# Binding an exposed strand on a ParB-like partition protein

How do you grip a surface that is partly bare backbone, partly oily and partly charged? Our target, a bacterial ParB-like partition protein, offers an open strand edge with hydrophobic helices on one side and basic residues nearby. The structures and binding changes we will discuss all come from computation, and none has been confirmed by measurement.

Here is the target: MIRDVTTQAKLELALIENIQRKDLNPMEEAEAYQALIEEFGLTQEAVAERVGRNRVTVANALRLLQLPAEIQKSLRDGRITAGHAKVILSAPGPQEQLALWRKILKEDLTVRAGEVASQQIRHRIKSAKQAPEPILKRFEDALRRQLNTRVKITRRGRGGSITIDFYSQEELENITEKITGE

And here is our starting minibinder: QRSFRLSRRELERIGERLGIDLLALDPEFDDDVEFHLHLTPLRDGRLVVFFWFGNDEAERREFLRRFRRLAQ

The predicted pose of the binder on its target:
Amino acid sequence: MIRDVTTQAKLELALIENIQRKDLNPMEEAEAYQALIEEFGLTQEAVAERVGRNRVTVANALRLLQLPAEIQKSLRDGRITAGHAKVILSAPGPQEQLALWRKILKEDLTVRAGEVASQQIRHRIKSAKQAPEPILKRFEDALRRQLNTRVKITRRGRGGSITIDFYSQEELENITEKITGE
Amino acid sequence: QRSFRLSRRELERIGERLGIDLLALDPEFDDDVEFHLHLTPLRDGRLVVFFWFGNDEAERREFLRRFRRLAQ
């Protein structure tokens, strides 16, 4: 006697029947697949079998959940197509995804034109990573002098990371205290 | 792991302790922008401090998720 499988089976069946309706938008479909995985412990393969889809279709739908919420809403509202969303997913981060999405809407880009724009964004970012920003270098040098260890700063959009080497628990605590004030 | 949502004044105090102007990391900064720091010590002897400037919850969630994944 392990669990109430009748209640779980009823909920699973109801969700599957809802997924098979013809009027689901791509985001509703993706969310339903995710619910089957999270709530009922199904693999992507099991979800595909139960809903009558191939596994690749399920996996691609689930990737839509990785998009920033504004873009997911745009797809839900039909302002962009599933093809556009796939192109946007190819961008390397959320700032680039949002920029590409805005460009697609403003310029009414086709999926093919969106792919070209995405490729150009990727090339610009790859080139920028090879050339350090002068301000980041100044910050790295200042932090290295203040903390007496290696510091690396990586910027991505309006954020980034500061990586600081430590060689003992005492050193980690001292660095953390300088940052937090505690 | 420790996460902080910071006012401008708090960010300035952190900058003073570290000897740098943290506001210069975001050239589009204005007074209405929230600051987020997330400190993650790694087993390989690196402390990773993620930072993000913005009020957009979707961008913040995606930034934190992506950078946590890269730090692993």

The binder's third strand, from G45 to F53, pairs with the target's backbone between R158 and F166. Beside it, binder L18 and I20 cover a patch formed by target F139, L143 and I179. Each design modifies the current lead, and replacements carry forward only when predicted binding improves.

## 1. F35V, W52Y and L70R

We begin with three replacements. Binder F35, on the second strand, has no lasting target contact. W52, on the pairing strand, grazes target Q95, R158 and G159, while L70, on the second helix, grazes target R156.

If tested, this design should come out ahead of the starting binder, so it becomes the current lead. Y52 rests against target Q95 and R158, V35 stays out of contact, and R70 sits near the like charge of target R156. We cannot tell which replacement deserves the credit.

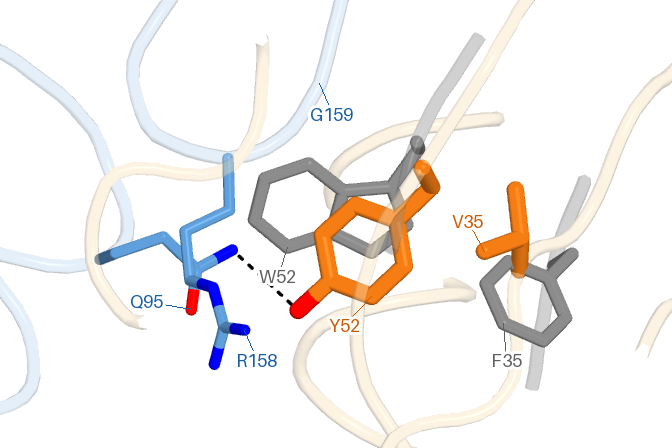
W52Y and F35V, with old side chains gray, new ones orange, and target Q95, R158 and G159 blue. In every panel, a dashed line is a polar contact in that particular model; a bond that most other predictions lack is treated as absent in the text.

## 2. D44S

Binder D44 lies in the loop before the pairing strand, without a persistent target partner. With serine there, predicted affinity is similar to the lead's. Binder F51 picks up target R155, but S44 engages nothing, which probably explains why the charge is dispensable.

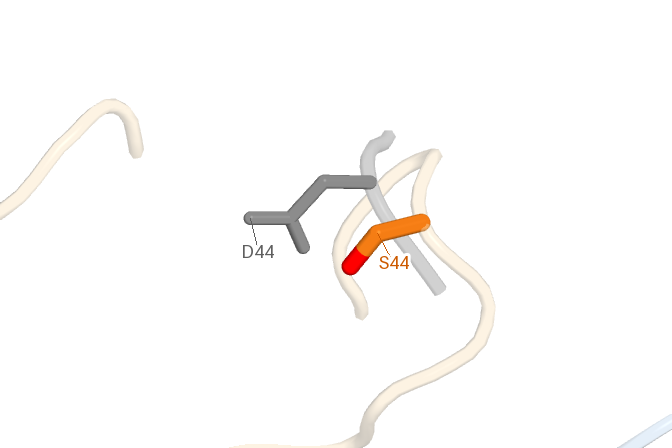
D44S, with no target residue near enough to draw.

## 3. E62L

In the current lead, E62 on the second helix has no stable hold on the target. E62L is predicted to preserve affinity. Leucine finds no partner either, so its hydrophobic surface apparently goes unused. Elsewhere, binder F67 gains target S161 while binder E59 leaves target L98.

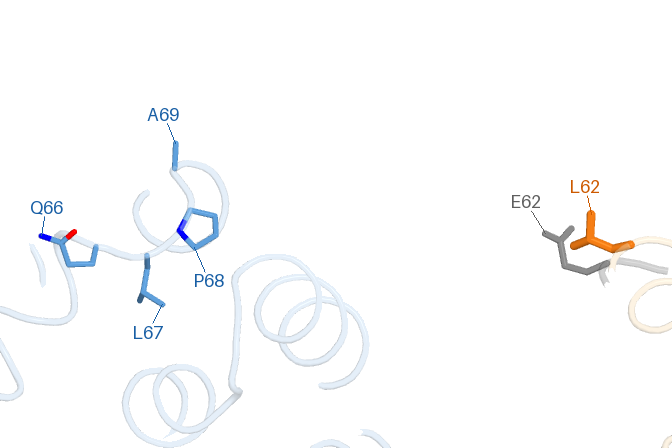
E62L beside target Q66, L67, P68 and A69.

## 4. E28T

Now consider binder E28, a loop residue that forms a salt bridge with target R158. In the model, threonine here favors binding, and we carry it forward.

T28 only skims target R124 and R158, but its neighbors engage: binder P27 meets target R158, binder F29 meets target I121, and binder D32 forms a salt bridge with target K106. Giving up the original bridge may let the loop settle more broadly.

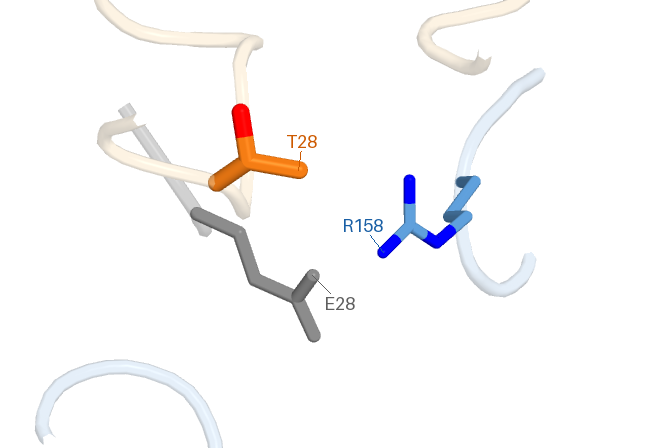
E28T near target R158, with the old binder overlaid on the new pose.

## 5. F67E

Binder F67, on the second helix, lays its ring against target R156, G160 and S161. If tested, F67E should come out far ahead of the current lead, so we keep it.

The glutamate forms a salt bridge with target R156, and binder R70 now leans against that arginine too. A negative charge plausibly suits this spot because it both pairs with the target and eases repulsion between the arginines.

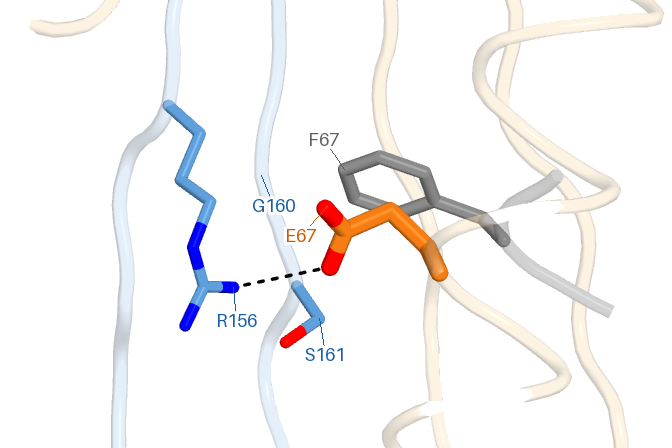
F67E with target R156, G160 and S161.

## 6. D30N

Back in the loop, binder D30 makes a salt bridge with target R102. The asparagine variant has similar computed affinity, and the lead stands. The neutral amide only brushes that arginine, suggesting that the bridge adds little, as often happens when water competes for charged groups.

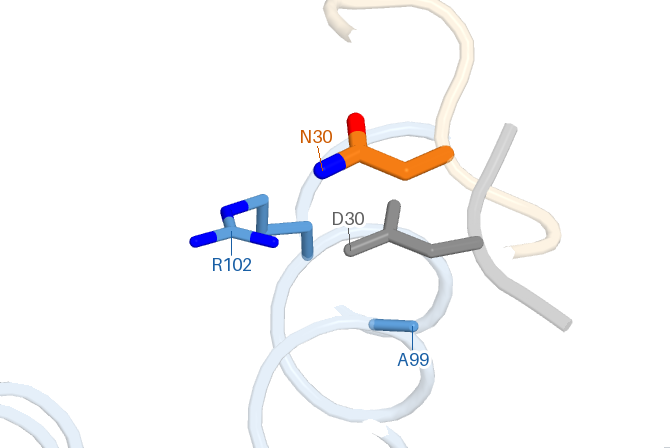
D30N beside target A99 and R102.

## 7. L18I, D21E and V33S

Binder L18, on the first helix, contacts target L143 and I179. In the loop, D21 lightly touches target F139, and V33 target R158. Together, these replacements are predicted to reduce affinity.

I18 and E21 keep their predecessors' partners, while S33 has none. The loop gains polar contacts with target R155 and R158, but binder P27 and F29 lose their packing. That rearrangement may be the cost, though no single replacement can be blamed.

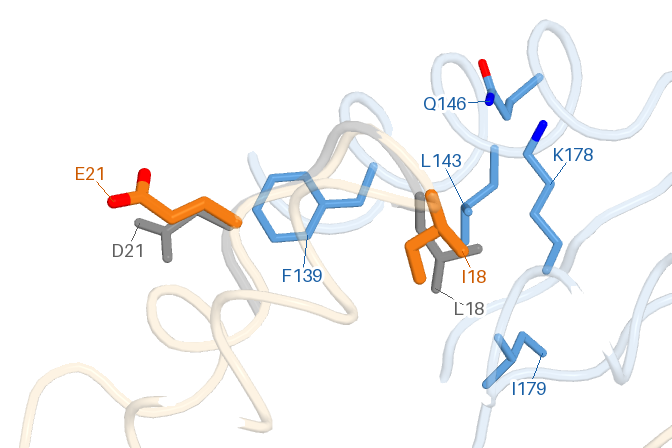
L18I and D21E with target F139, L143, Q146, K178 and I179.

## 8. F4N, G19M and I20M

Binder F4, on the first strand, rests on target T180. After the first helix, G19 grazes target A142, and I20 covers target F139 and L143. In the model, this combination strongly disfavors binding.

The binder shifts: N4 reaches target F166 and Q169, neither methionine holds a contact, and binder R17 loses its hydrogen bonds. Uncovering the hydrophobic patch is one likely contributor.

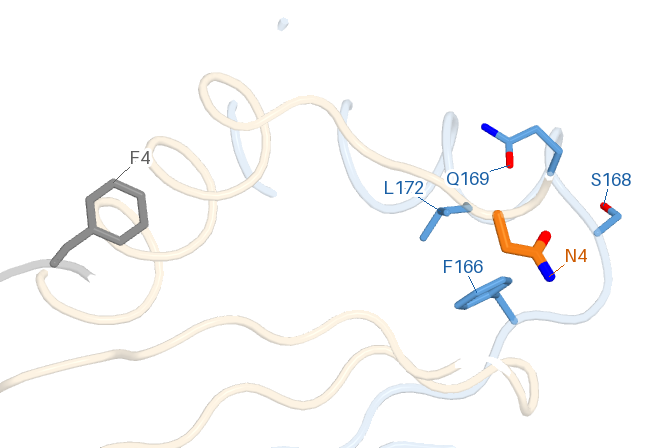
F4N near target F166, Q169 and L172, with the old binder overlaid on the new pose.

## 9. Y52W

Binder Y52 lies against target R158, and this replacement restores the original tryptophan. If tested, it should finish level with the lead, so tyrosine stays. Tryptophan meets the same arginine, suggesting that either aromatic face serves in this setting.

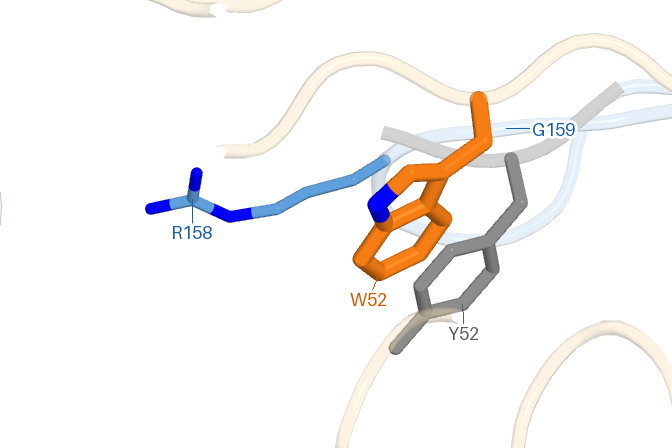
Y52W beside target R158 and G159.

## 10. D31A

Binder D31 makes only glancing contact with target K103 from the loop. For the alanine variant, expected affinity is similar. A31 has no regular partner, and binder F29 trades target R124 for A99. The acid was probably contributing little.

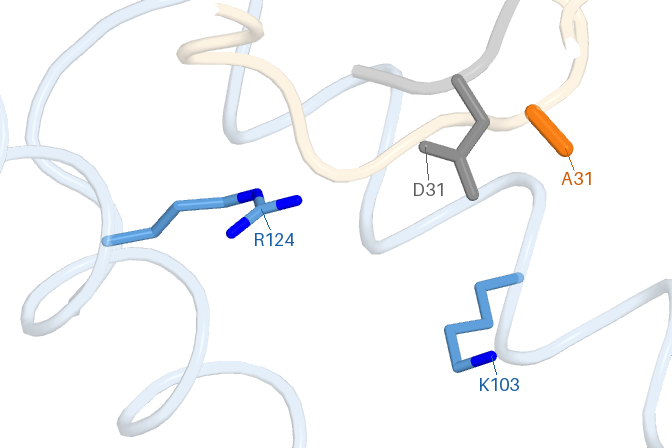
D31A with target K103 and R124.

## 11. F29M

Nearby, binder F29 sits against target R124 and I125. Compared with the lead, F29M is predicted to preserve affinity. Yet methionine lets go of both, and binder D32 loses its bridge to target K106. These loop contacts seem individually less important than they look.

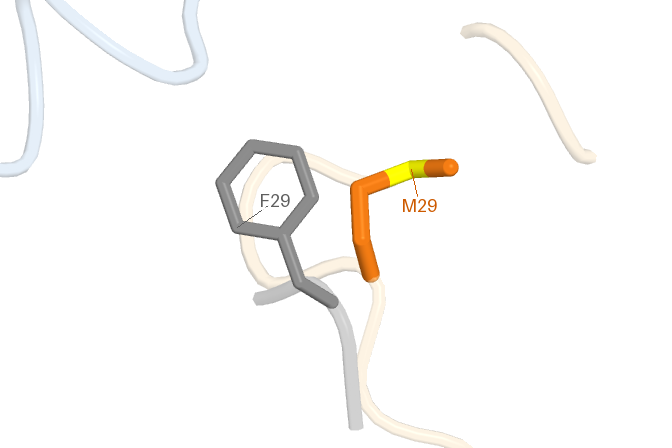
F29M, with the old binder overlaid on the new pose and no target residue within drawing range.

## 12. V48M

Binder V48, on the pairing strand, just reaches target S161, I162 and T163. Methionine here has a neutral influence on modelled binding. It lies against target T163, and binder V49 gains packing with target I162, but this extra contact apparently buys little.

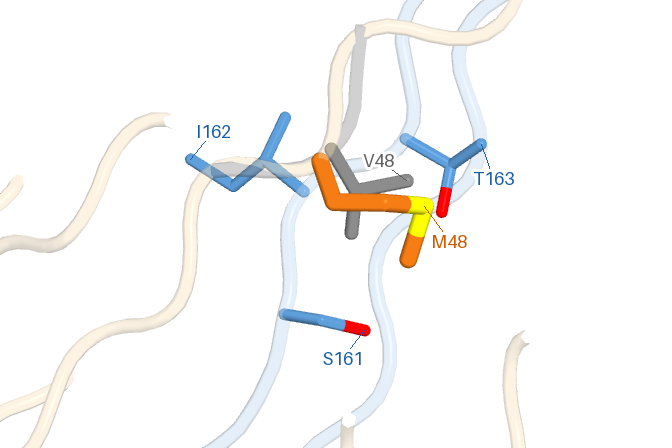
V48M opposite target S161, I162 and T163.

## 13. F4H, F50M and F51E

Binder F4 touches target T180, and F50 touches target S161. Binder F51 spreads over target R155 and G159 through I162, pairing its backbone with G160. If tested, this design should fall far behind the lead.

The binder shifts, H4 loses contact, M50 pairs with target I162, and E51 merely grazes target G160 and S161. Putting a charge where a ring was closely packed may disrupt strand pairing, although the replacements are not separated.

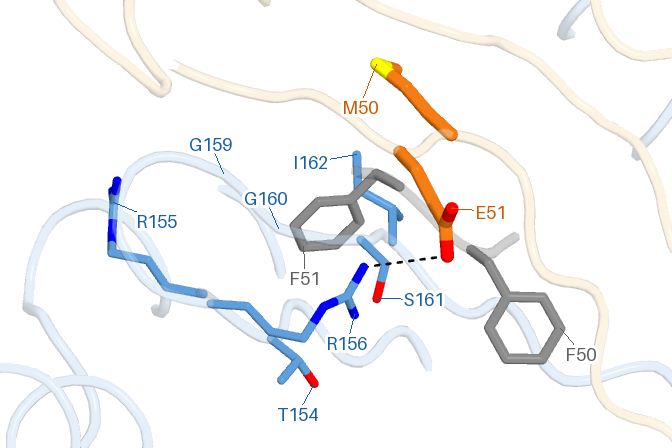
F51E and F50M with target T154 through R156 and G159 through I162.

## 14. F53L

Binder F53 ends the pairing strand, hydrogen bonding through its backbone to target R158. With leucine, predicted affinity is much lower.

The backbone pairing survives, but additional hydrogen bonding to that arginine disappears, along with packing by binder P27 and F29. Perhaps the ring supports the shape of strand and loop; the contacts alone do not explain so large a drop.

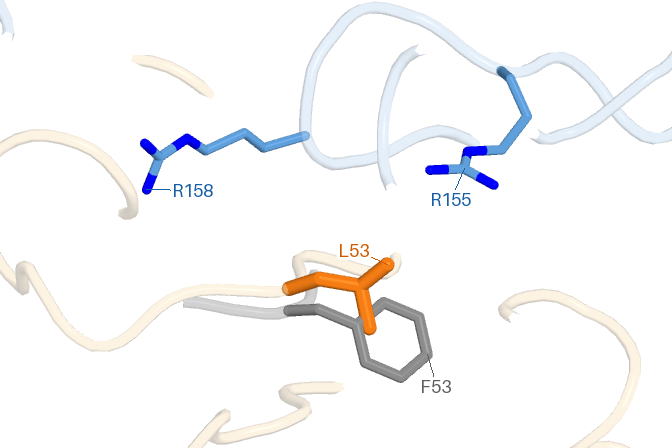
F53L near target R155 and R158, with the old binder overlaid on the new pose.

## 15. R17Q

Binder R17, on the first helix, hydrogen bonds to the backbone of target K178 and I179 and touches G181. Its own backbone bonds to target Q146. R17Q is predicted to reduce affinity.

Glutamine loses those bonds, and binder L18 slips off target I179. Arginine's reach and charge probably suit the carbonyls exposed at the end of this target helix.

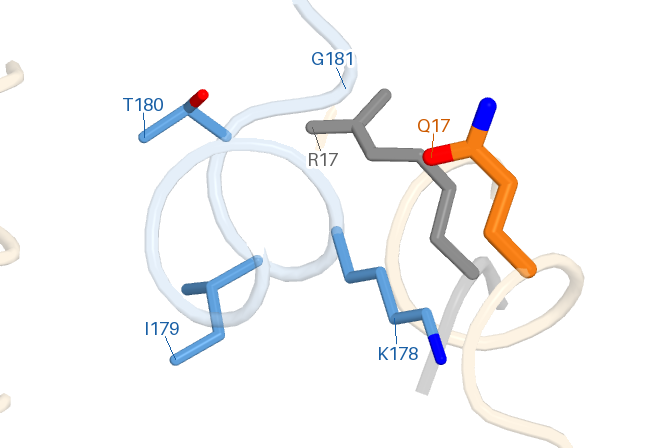
R17Q beside target K178, I179, T180 and G181.

## 16. R17Q, L42I and F53D

Here we replace binder R17, at that target helix end, and F53, paired with target R158, along with second-strand L42, which skims target F166. The combination strongly disfavors binding in the model.

Q17 loses its hydrogen bonds, and I42 changes little. D53 forms a salt bridge with target R158, but its backbone pairing is gone. A matching charge apparently cannot make up for these losses.

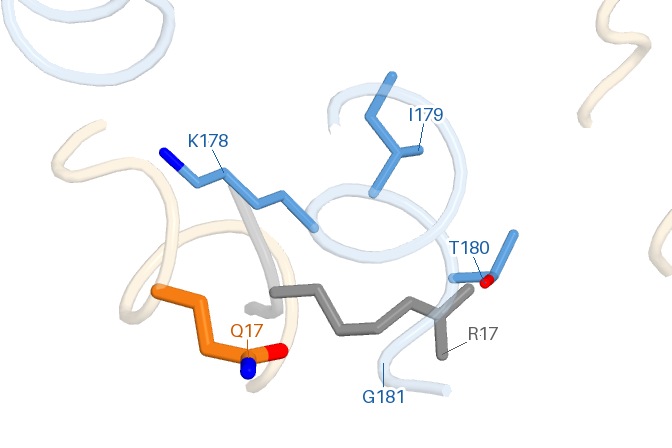
The R17Q replacement of this design, with target K178 through G181.

## 17. L39S

Binder L39, on the second strand, lightly touches target T176, I179 and T180. If tested, L39S should come out far behind the lead.

Serine holds no target contact, although binder R2 reaches target T176. Losing such light contacts hardly explains the result. Leucine may also support the binder's fold where it meets the target helix.

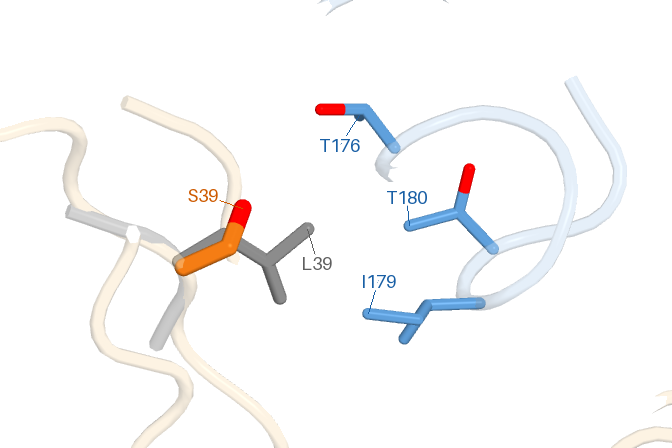
L39S facing target T176, I179 and T180.

## What this target wants

The best design overall is design 5, carrying E28T, F35V, W52Y, F67E and L70R. It is predicted to bind far better than the starting binder, with a confidently modelled interface.

Its sequence is: QRSFRLSRRELERIGERLGIDLLALDPTFDDDVEVHLHLTPLRDGRLVVFFYFGNDEAERREFLRRERRRAQ

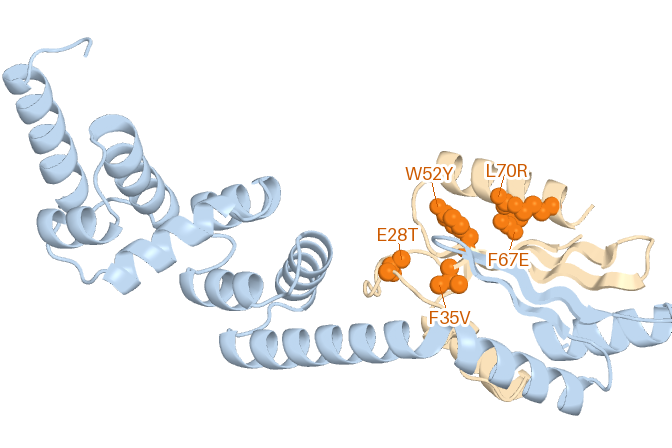
The final complex, with the target pale blue, the binder pale orange, and side chains that differ from the start as orange spheres.

The predictions favor a binder strand paired along the target's open edge, with phenylalanine at binder position 53 and probably at 51. They favor glutamate at binder 67, facing target R156, and arginine at binder 17, reaching the target's helix end. They also favor keeping binder L39 and, on evidence from combined replacements only, the hydrophobic F4, L18 and I20.

In the binder's loop, threonine is preferred to glutamate at 28. Binder positions 29, 30, 31, 44, 48, 52 and 62 tolerate the alternatives tried.

The predictions argue against stripping hydrophobic side chains from the center of the interface, disturbing the strand pairing, or adding acids simply because the target is basic. A salt bridge appears most useful where it leaves the surrounding fit intact.